The target was a eukaryotic 14-3-3 domain-containing protein, from a family of helical proteins known for recognizing phosphorylated partners.

Target sequence: MSVNASSETYLERVGIVDKSREAYQAAFDISTENMQPTHPIRLGLALNFSVFYYEILGSREQACELAKKAFDDAIAELDQLTEDSYKDSTLIMQLLRDNLTLWTSDNTEETEEGREN

The starting binder was a 68-residue minibinder with two helices at the interface: DKIDRDEILEMLSDLAIEIVAFFIKYLKKIRNGDDDDDDGDDVEEIKKEIIKLFKKSIVFMKKYLKKR

Predicted complex (target, then binder):
């Protein structure tokens, strides 16, 4: 039945989005409970989950909050970086900050926040 | 911004699924402890695979930032 083509595509997308959100939330919760803030997997989860919030869920405020908290928590524990992972961790932290800058620049006129060194 | 949202969704959902599978494997190894050998090596290999996936997503994220 061709009449249902748009509805099936819509329902399929909603299903994938919801399953992905649940998976990200579960993985994010496990990572924050079991890994240090500087761990590249924890940081990578935060990065990708924050982009999911921004691009897929359309929630800029949640995306910024998640990315900022992950970045700030990692900064507070930089002495936990290891030789095996510090390059990956600092690269992901840089991307978190780049996204924050991008997402707050879109807000633009309120520049006080855009000035985070 | 003309990043394809379907492409973003697919990349992010695949990554989420792999990471959940990693944590389930990790928890099972901690609970059992029966599987001999290289518990640490298995976990380390899974971590390396996930980091590889994040590096792939980093290439995508750099493309995303360029569009802005």
């Amino acid at each position: 039945m061709s009449v249902n083509a748009s509805s099936e595509t819509y329902l399929e997308r909603v299903g994938i989005v919801d399953k992905s959100r649940e998976a990200y939330q579960a993985a994010f919760d496990i990572s924050t409970e079991n890994m240090q803030p500087t761990h590249p997997i924890r940081l990578g989860l935060a990065l990708n989950f924050s982009v999911f919030y921004y691009e897929i869920l359309g929630s800029r405020e949640q995306a910024c909050e998640l990315a900022k908290k992950a970045f700030d928590d990692a900064i507070a524990e930089l002495d936990q970086l290891t030789e095996d992972s510090y390059k990956d961790s600092t690269l992901i932290m840089q991307l978190l900050r780049d996204n924050l800058t991008l997402w707050t620049s879109d807000n633009t006129e309120e520049t006080e926040e855009g000035r985070e060194n | 911004d003309k990043i394809d949202r379907d492409e973003i969704l697919e990349m992010l959902s695949d990554l989420a699924i792999e990471i959940v599978a990693f944590f389930i494997k990790y928890l099972k190894k901690i609970r059992n402890g029966d599987d001999d050998d290289d518990d640490g090596d298995d976990v380390e290999e899974i971590k390396k695979e996930i980091i590889k996936l994040f590096k792939k997503s980093i290439v995508f994220m750099k493309k995303y930032l360029k569009k802005r």

The site was mostly helical. It included the target's stretch from R13 to M35, a nonpolar patch around I41, G44 and L45, and the face of a helix bearing N48, V51, F52, E55 and I56. Nothing here was measured experimentally: structures and binding effects alike are computational predictions. Each design was made by substituting binder residues in the template, the best design up to that point.

The first design carried R5->H. In the binder's first helix, R5 had lain against target E55, forming a salt bridge with it and a hydrogen bond to its backbone. The predicted effect was negative, and the complex could not be modelled with confidence. Histidine is shorter and mostly uncharged, so it probably could not replace that pairing.

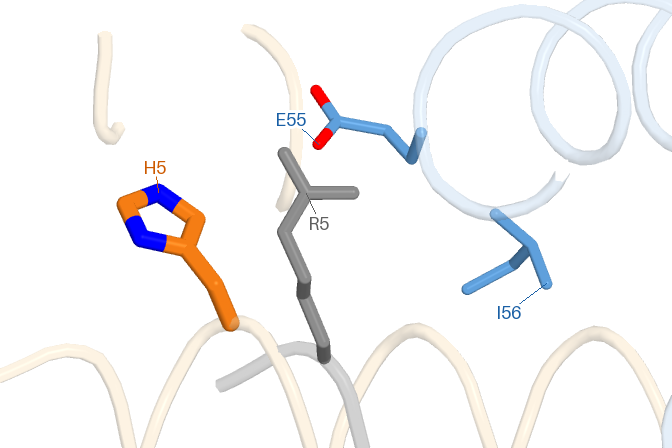
R5->H near target E55 and I56, with the old side chain gray, the new one orange and target residues blue. Dashes in these pictures mark polar contacts in a single prediction; the discussion ignores those that don't recur across predictions.

Next came L9->I, L12->A and R68->N. L9 had touched target I16, V17 and I56, while L12 had met target Y24, N48, V51 and F52. The terminal R68 had contacted target L102 and paired with D106. This design was a poorer predicted binder, with no reliable placement. Lost nonpolar bulk at position 12 was one plausible cause, though the changes could not be separated.

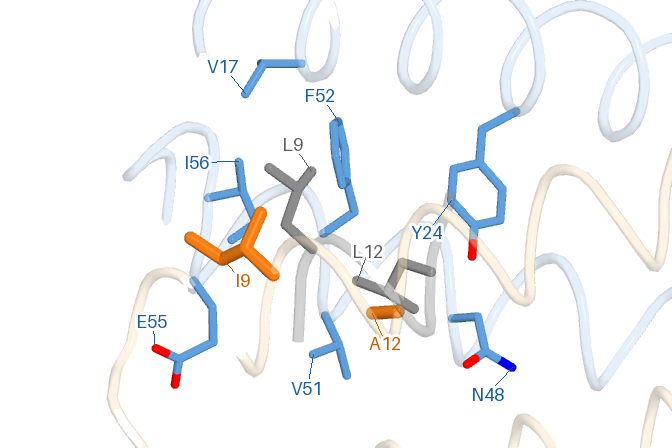
L9->I and L12->A among target V17, Y24, F52 and I56.

F23->W, K47->I and Y64->K were tried together. F23 had covered target A27, I30, S31, M35, I41 and L45. On the second helix, K47 had leaned on target I41, and Y64 had hydrogen-bonded to target E55 and W103. The combination ranked worse and left the pose uncertain. Tryptophan may have crowded its patch, or the tyrosine's bonds may have been missed.

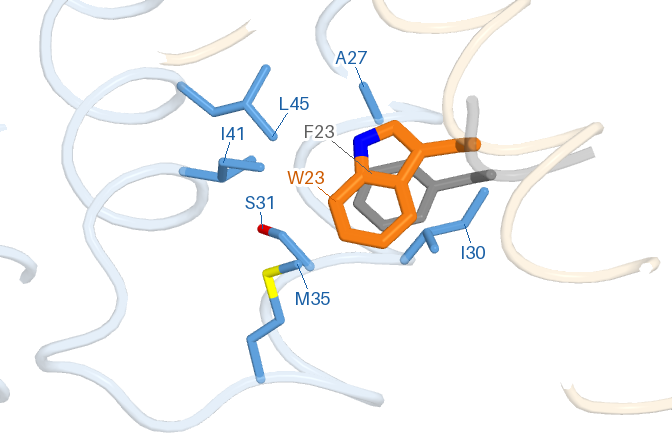
F23->W beside target I30, M35, I41 and L45.

Another design combined L9->I, S13->A and F54->V. L9 had sat by target V17, S13 had only grazed target I16 and S20, and F54 had spread over target I41, G44, L45 and N48. The design was predicted to bind more weakly, without a dependable pose. Valine may have been too short to cover the surface that F54 had occupied.

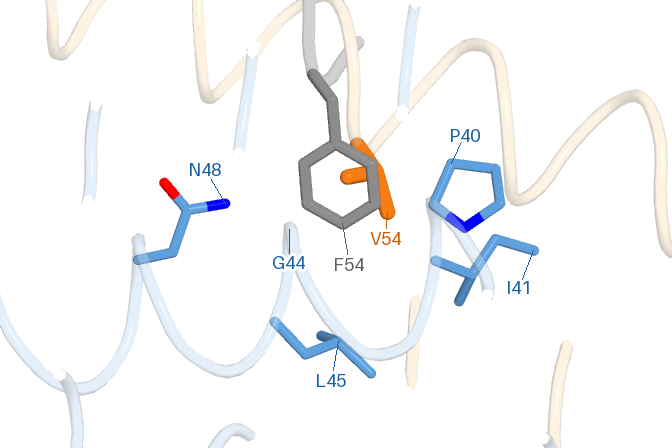
F54->V facing target I41, G44, L45 and N48.

F23->I, K47->N and M61->I changed two residues that had shared target I41, along with a methionine resting on target N48 and V51. Together they were expected to reduce affinity. No trustworthy complex emerged to show which substitution was responsible.

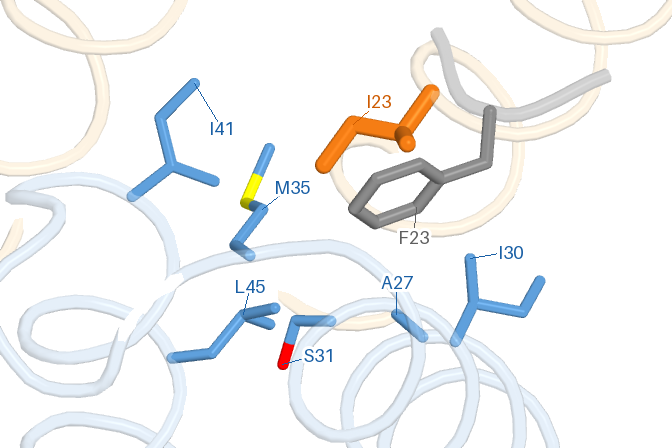
F23->I near target A27, I30, M35 and I41.

D6->Q, L12->K and L15->F all fell in the first helix. D6 had formed a salt bridge with target R13, L12 had nestled by target Y24 and F52, and L15 had touched target N48. The design ranked worse, and its placement was unresolved. Removing a charge pair and putting lysine against a largely nonpolar surface could each have been costly.

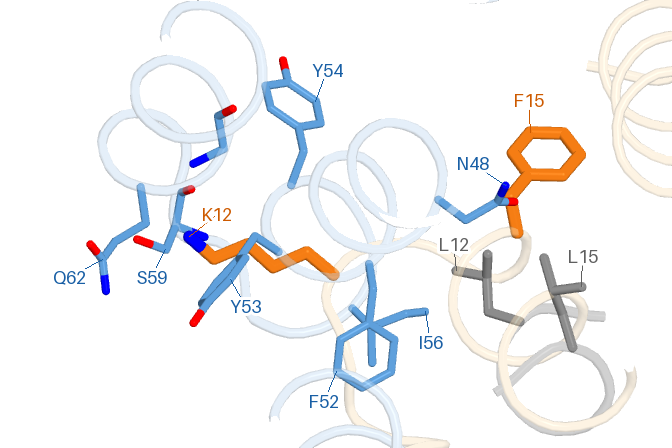
L12->K and L15->F with target N48, F52 and I56.

M61->I was then made alone, at the contact with target N48 and V51. The predicted effect was negative, with no convincing pose. Isoleucine is also hydrophobic, so shape was the likelier problem: it branches next to the backbone and lacks methionine's flexible reach.

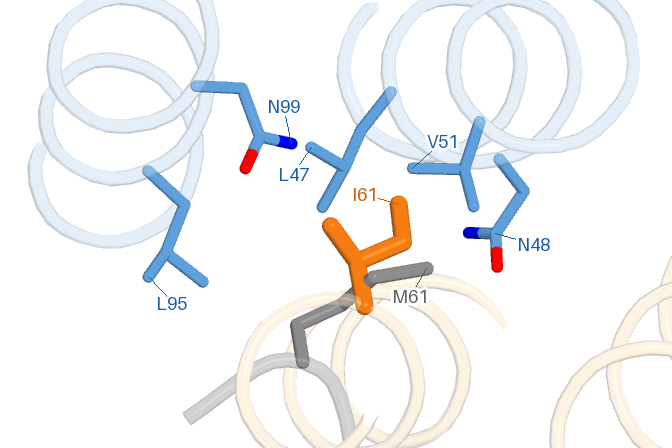
M61->I beside target L47, N48 and V51.

R5->I, S13->P and A16->K replaced the partner of target E55, the serine near target S20, and an alanine tucked against target A23 and Y24. This was a poorer predicted binder that could not be placed securely. Each change offered a possible reason: a lost salt bridge, a proline within a helix, and a long charged side chain where a methyl group had fitted.

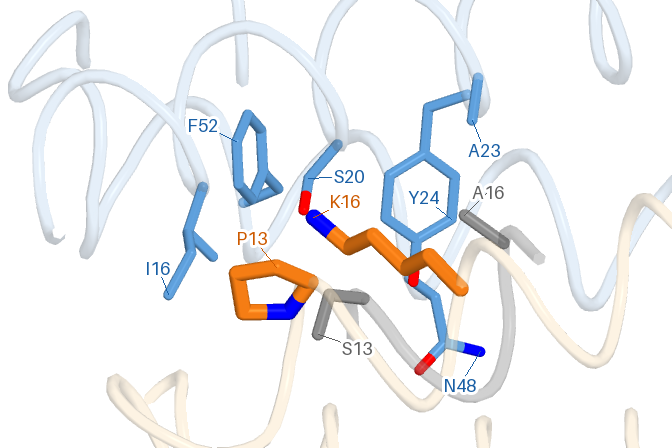
A16->K and S13->P near target I16, S20, A23 and Y24.

S13->I altered only the serine that had brushed target I16 and S20. It was expected to reduce affinity, and the model gave no firm pose. Such faint contacts did not explain the result, although a branched side chain may have fitted poorly there.

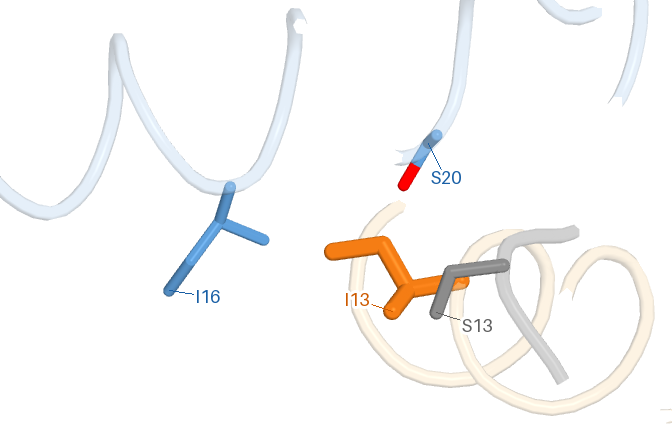
S13->I opposite target I16 and S20.

V20->M lengthened a first-helix residue that had touched target A23. Predicted binding was essentially unchanged, so the substitution was not kept. Methionine retained that contact and reached target A26 and A27, which suggested room for a longer side chain without any clear reward.

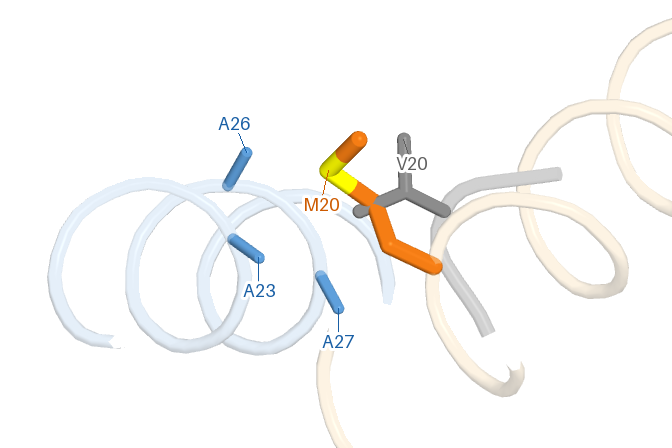
V20->M over target A23, A26 and A27.

F23->A, K47->L and Y64->F affected the two residues at target I41 and the tyrosine bonded to target E55 and W103. The design was predicted to bind more weakly, and its pose was doubtful. Alanine gave up most of the side chain at position 23 and phenylalanine lacked the hydroxyl at 64; either might have mattered.

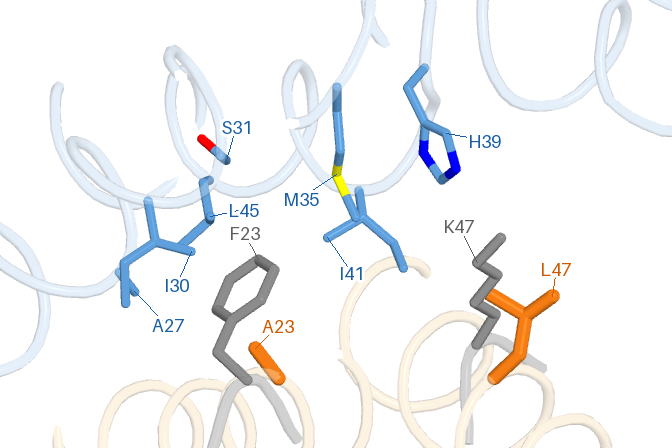
F23->A and K47->L around target M35, H39 and I41.

L9->A on its own trimmed the leucine lying among target I16, V17 and I56. It ranked worse, with no credible placement. A methyl group probably could not span these nonpolar side chains, which came from separate target helices.

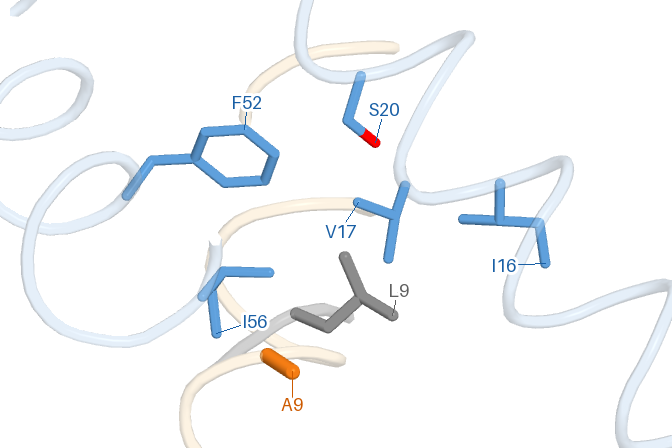
L9->A facing target I16, V17 and I56.

S13->M, F23->V and R68->Q changed the light contact near target I16, the ring over target I30 and I41, and the salt bridge to target D106. The predicted effect was about neutral, and the template stayed. The binder shifted, with M13 meeting target I16 and K19, V23 only skimming its patch, and Q68 finding no steady partner. Binder Y26 gained target M35, while binder L12 traded target F52 for I56. Gains may have offset losses, but neither F23 nor R68 appeared indispensable.

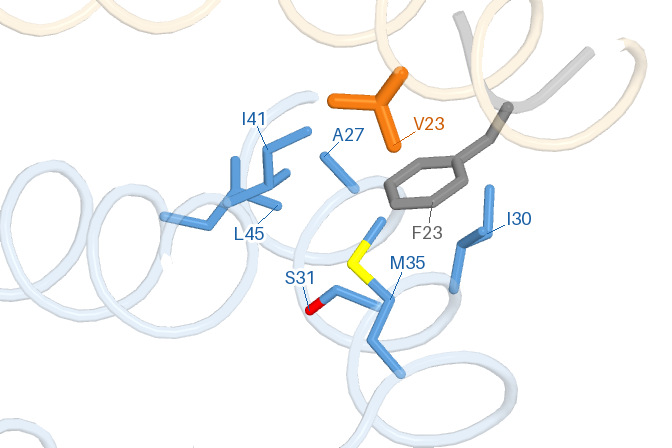
F23->V beside target I30, M35, I41 and L45.

L9->F, F23->Y and Y64->F altered the contacts at target V17, I30 and E55, respectively. The result was a poorer predicted binder with an undetermined pose. A ring may have been too bulky at position 9, although the hydroxyl added at 23 or removed from 64 could also have been responsible.

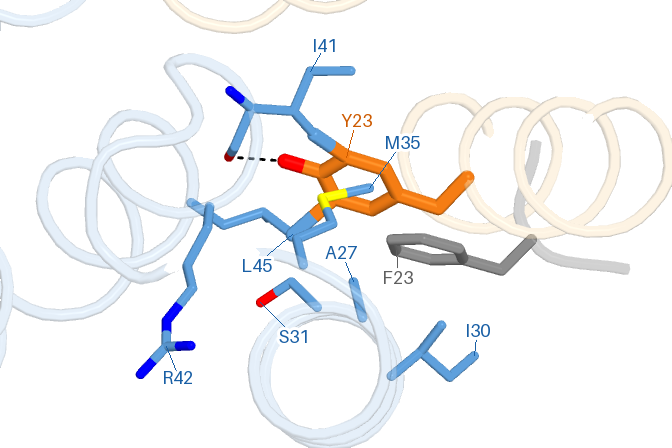
F23->Y near target S31, M35, I41 and R42.

Y64->K alone replaced the tyrosine that had lain on target E55 and hydrogen-bonded to it and W103. It was expected to reduce affinity, and no reliable complex was obtained. Lysine could in principle pair with the glutamate, but charge apparently did not make up for the ring and hydroxyl.

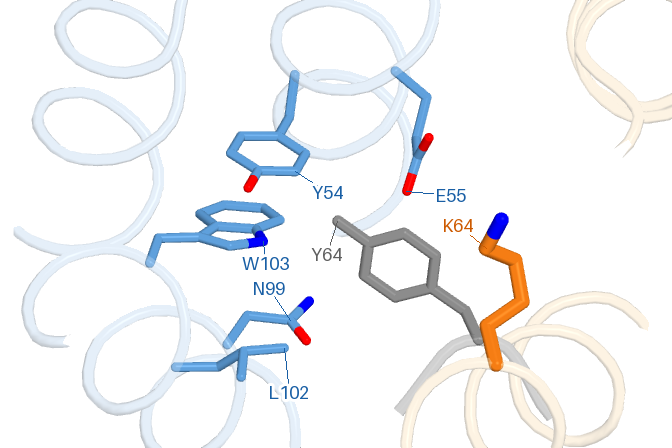
Y64->K near target E55, L102 and W103.

K2->R, L12->I and F54->M followed. K2, in a loop, had had no steady partner; L12 had met target Y24, N48, V51 and F52; and F54 had covered target I41, G44, L45 and N48. The design was predicted to bind more tightly and became the template. R2 remained free, I12 touched target F52 and I56, and M54 kept target G44, L45 and N48. The pose shifted, bringing binder L9 to target R13, A16 to target S20 and Y26 to target M35. Binder K55 lost its salt bridge to target D88, and S57 its hydrogen bond to target N48. Reshaped hydrophobic side chains may have let the helices settle better, but no substitution could be credited individually.

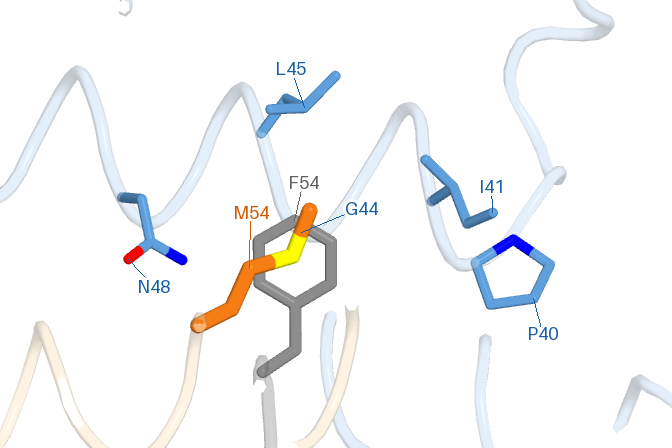
F54->M against target G44, L45 and N48.

L65->A shortened a leucine near the end of the second helix, which in the new template lay against target E55. The predicted effect was strongly positive, and the substitution was carried forward. A65 still touched target E55, while binder I12 lost target F52. These contacts did not explain so large a gain. Possibly alanine, which suits helices, allowed a closer approach than a bulky leucine beside the charged glutamate.

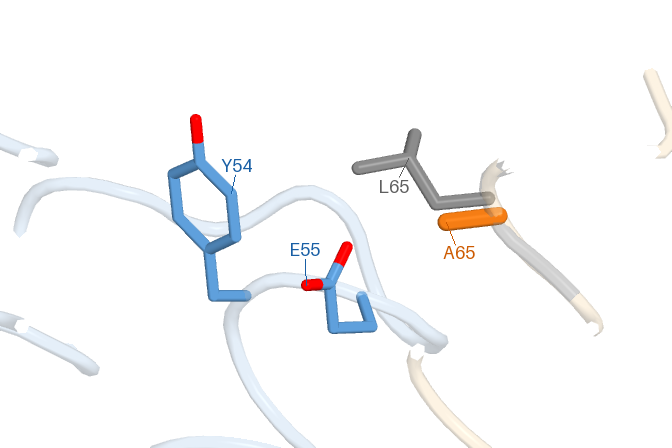
L65->A beside target Y54 and E55.

V20->Y, F23->V and L27->V lay along one face of the first helix. V20 had touched target A23 and A27, F23 had covered its broad patch around target I30 and I41, and L27 had just reached target I30 and M35. The design was a better predicted binder and became the template. Y20 lay across target A26, A27 and I30, V23 touched I30, and V27 met I30 and N34. Binder M54 gained a backbone hydrogen bond with target N48, while binder S13 lost one to target S20. Moving the ring one turn along the helix may have suited the flat, alanine-rich surface, though the substitutions were only assessed together.

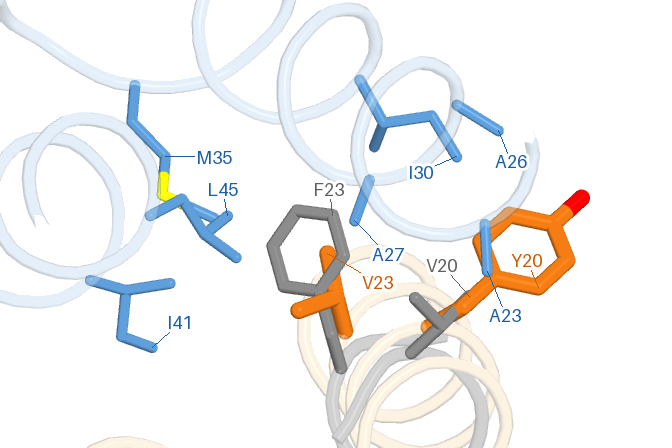
F23->V and V20->Y near target A26, A27 and I30.

This design was the best overall, ranking far better than the start with a confidently predicted interface. It carried K2->R, L12->I, V20->Y, F23->V, L27->V, F54->M and L65->A.

Final sequence: DRIDRDEILEMISDLAIEIYAFVIKYVKKIRNGDDDDDDGDDVEEIKKEIIKLMKKSIVFMKKYAKKR

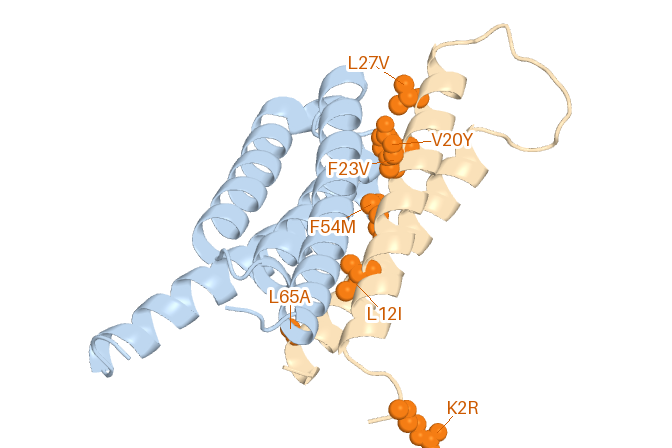
The final complex, with the target pale blue, the binder pale orange and the substituted side chains as orange spheres.

The predictions favored a largely nonpolar binder face with carefully sized side chains. On the first helix, that meant leucine at 9 against target I16 and V17, a small residue at 16 by target S20 and Y24, and tyrosine at 20 together with valines at 23 and 27 around target I30. Binder D6 paired with target R13, and Y26 lay on target M35 and I41 while hydrogen-bonding to H39. On the second helix, binder K47 and I50 covered target I41, S57 bonded to target Y24, and I58 met target L47. Flexible methionines suited position 54, over target G44, L45 and N48, and position 61, by target V51 and F52. Tyrosine at 64 and alanine at 65 met target I56 and E55, and that alanine gave the clearest predicted gain.

In the starting pose, the predictions disfavored histidine at 5, alanine at 9, isoleucine at 13 or 61, and lysine at 64. Lysine at 12 or 16, proline at 13 and valine at 54 were also suspect, but only from combined substitutions. Overall, the models favored fit over sheer size or added contacts.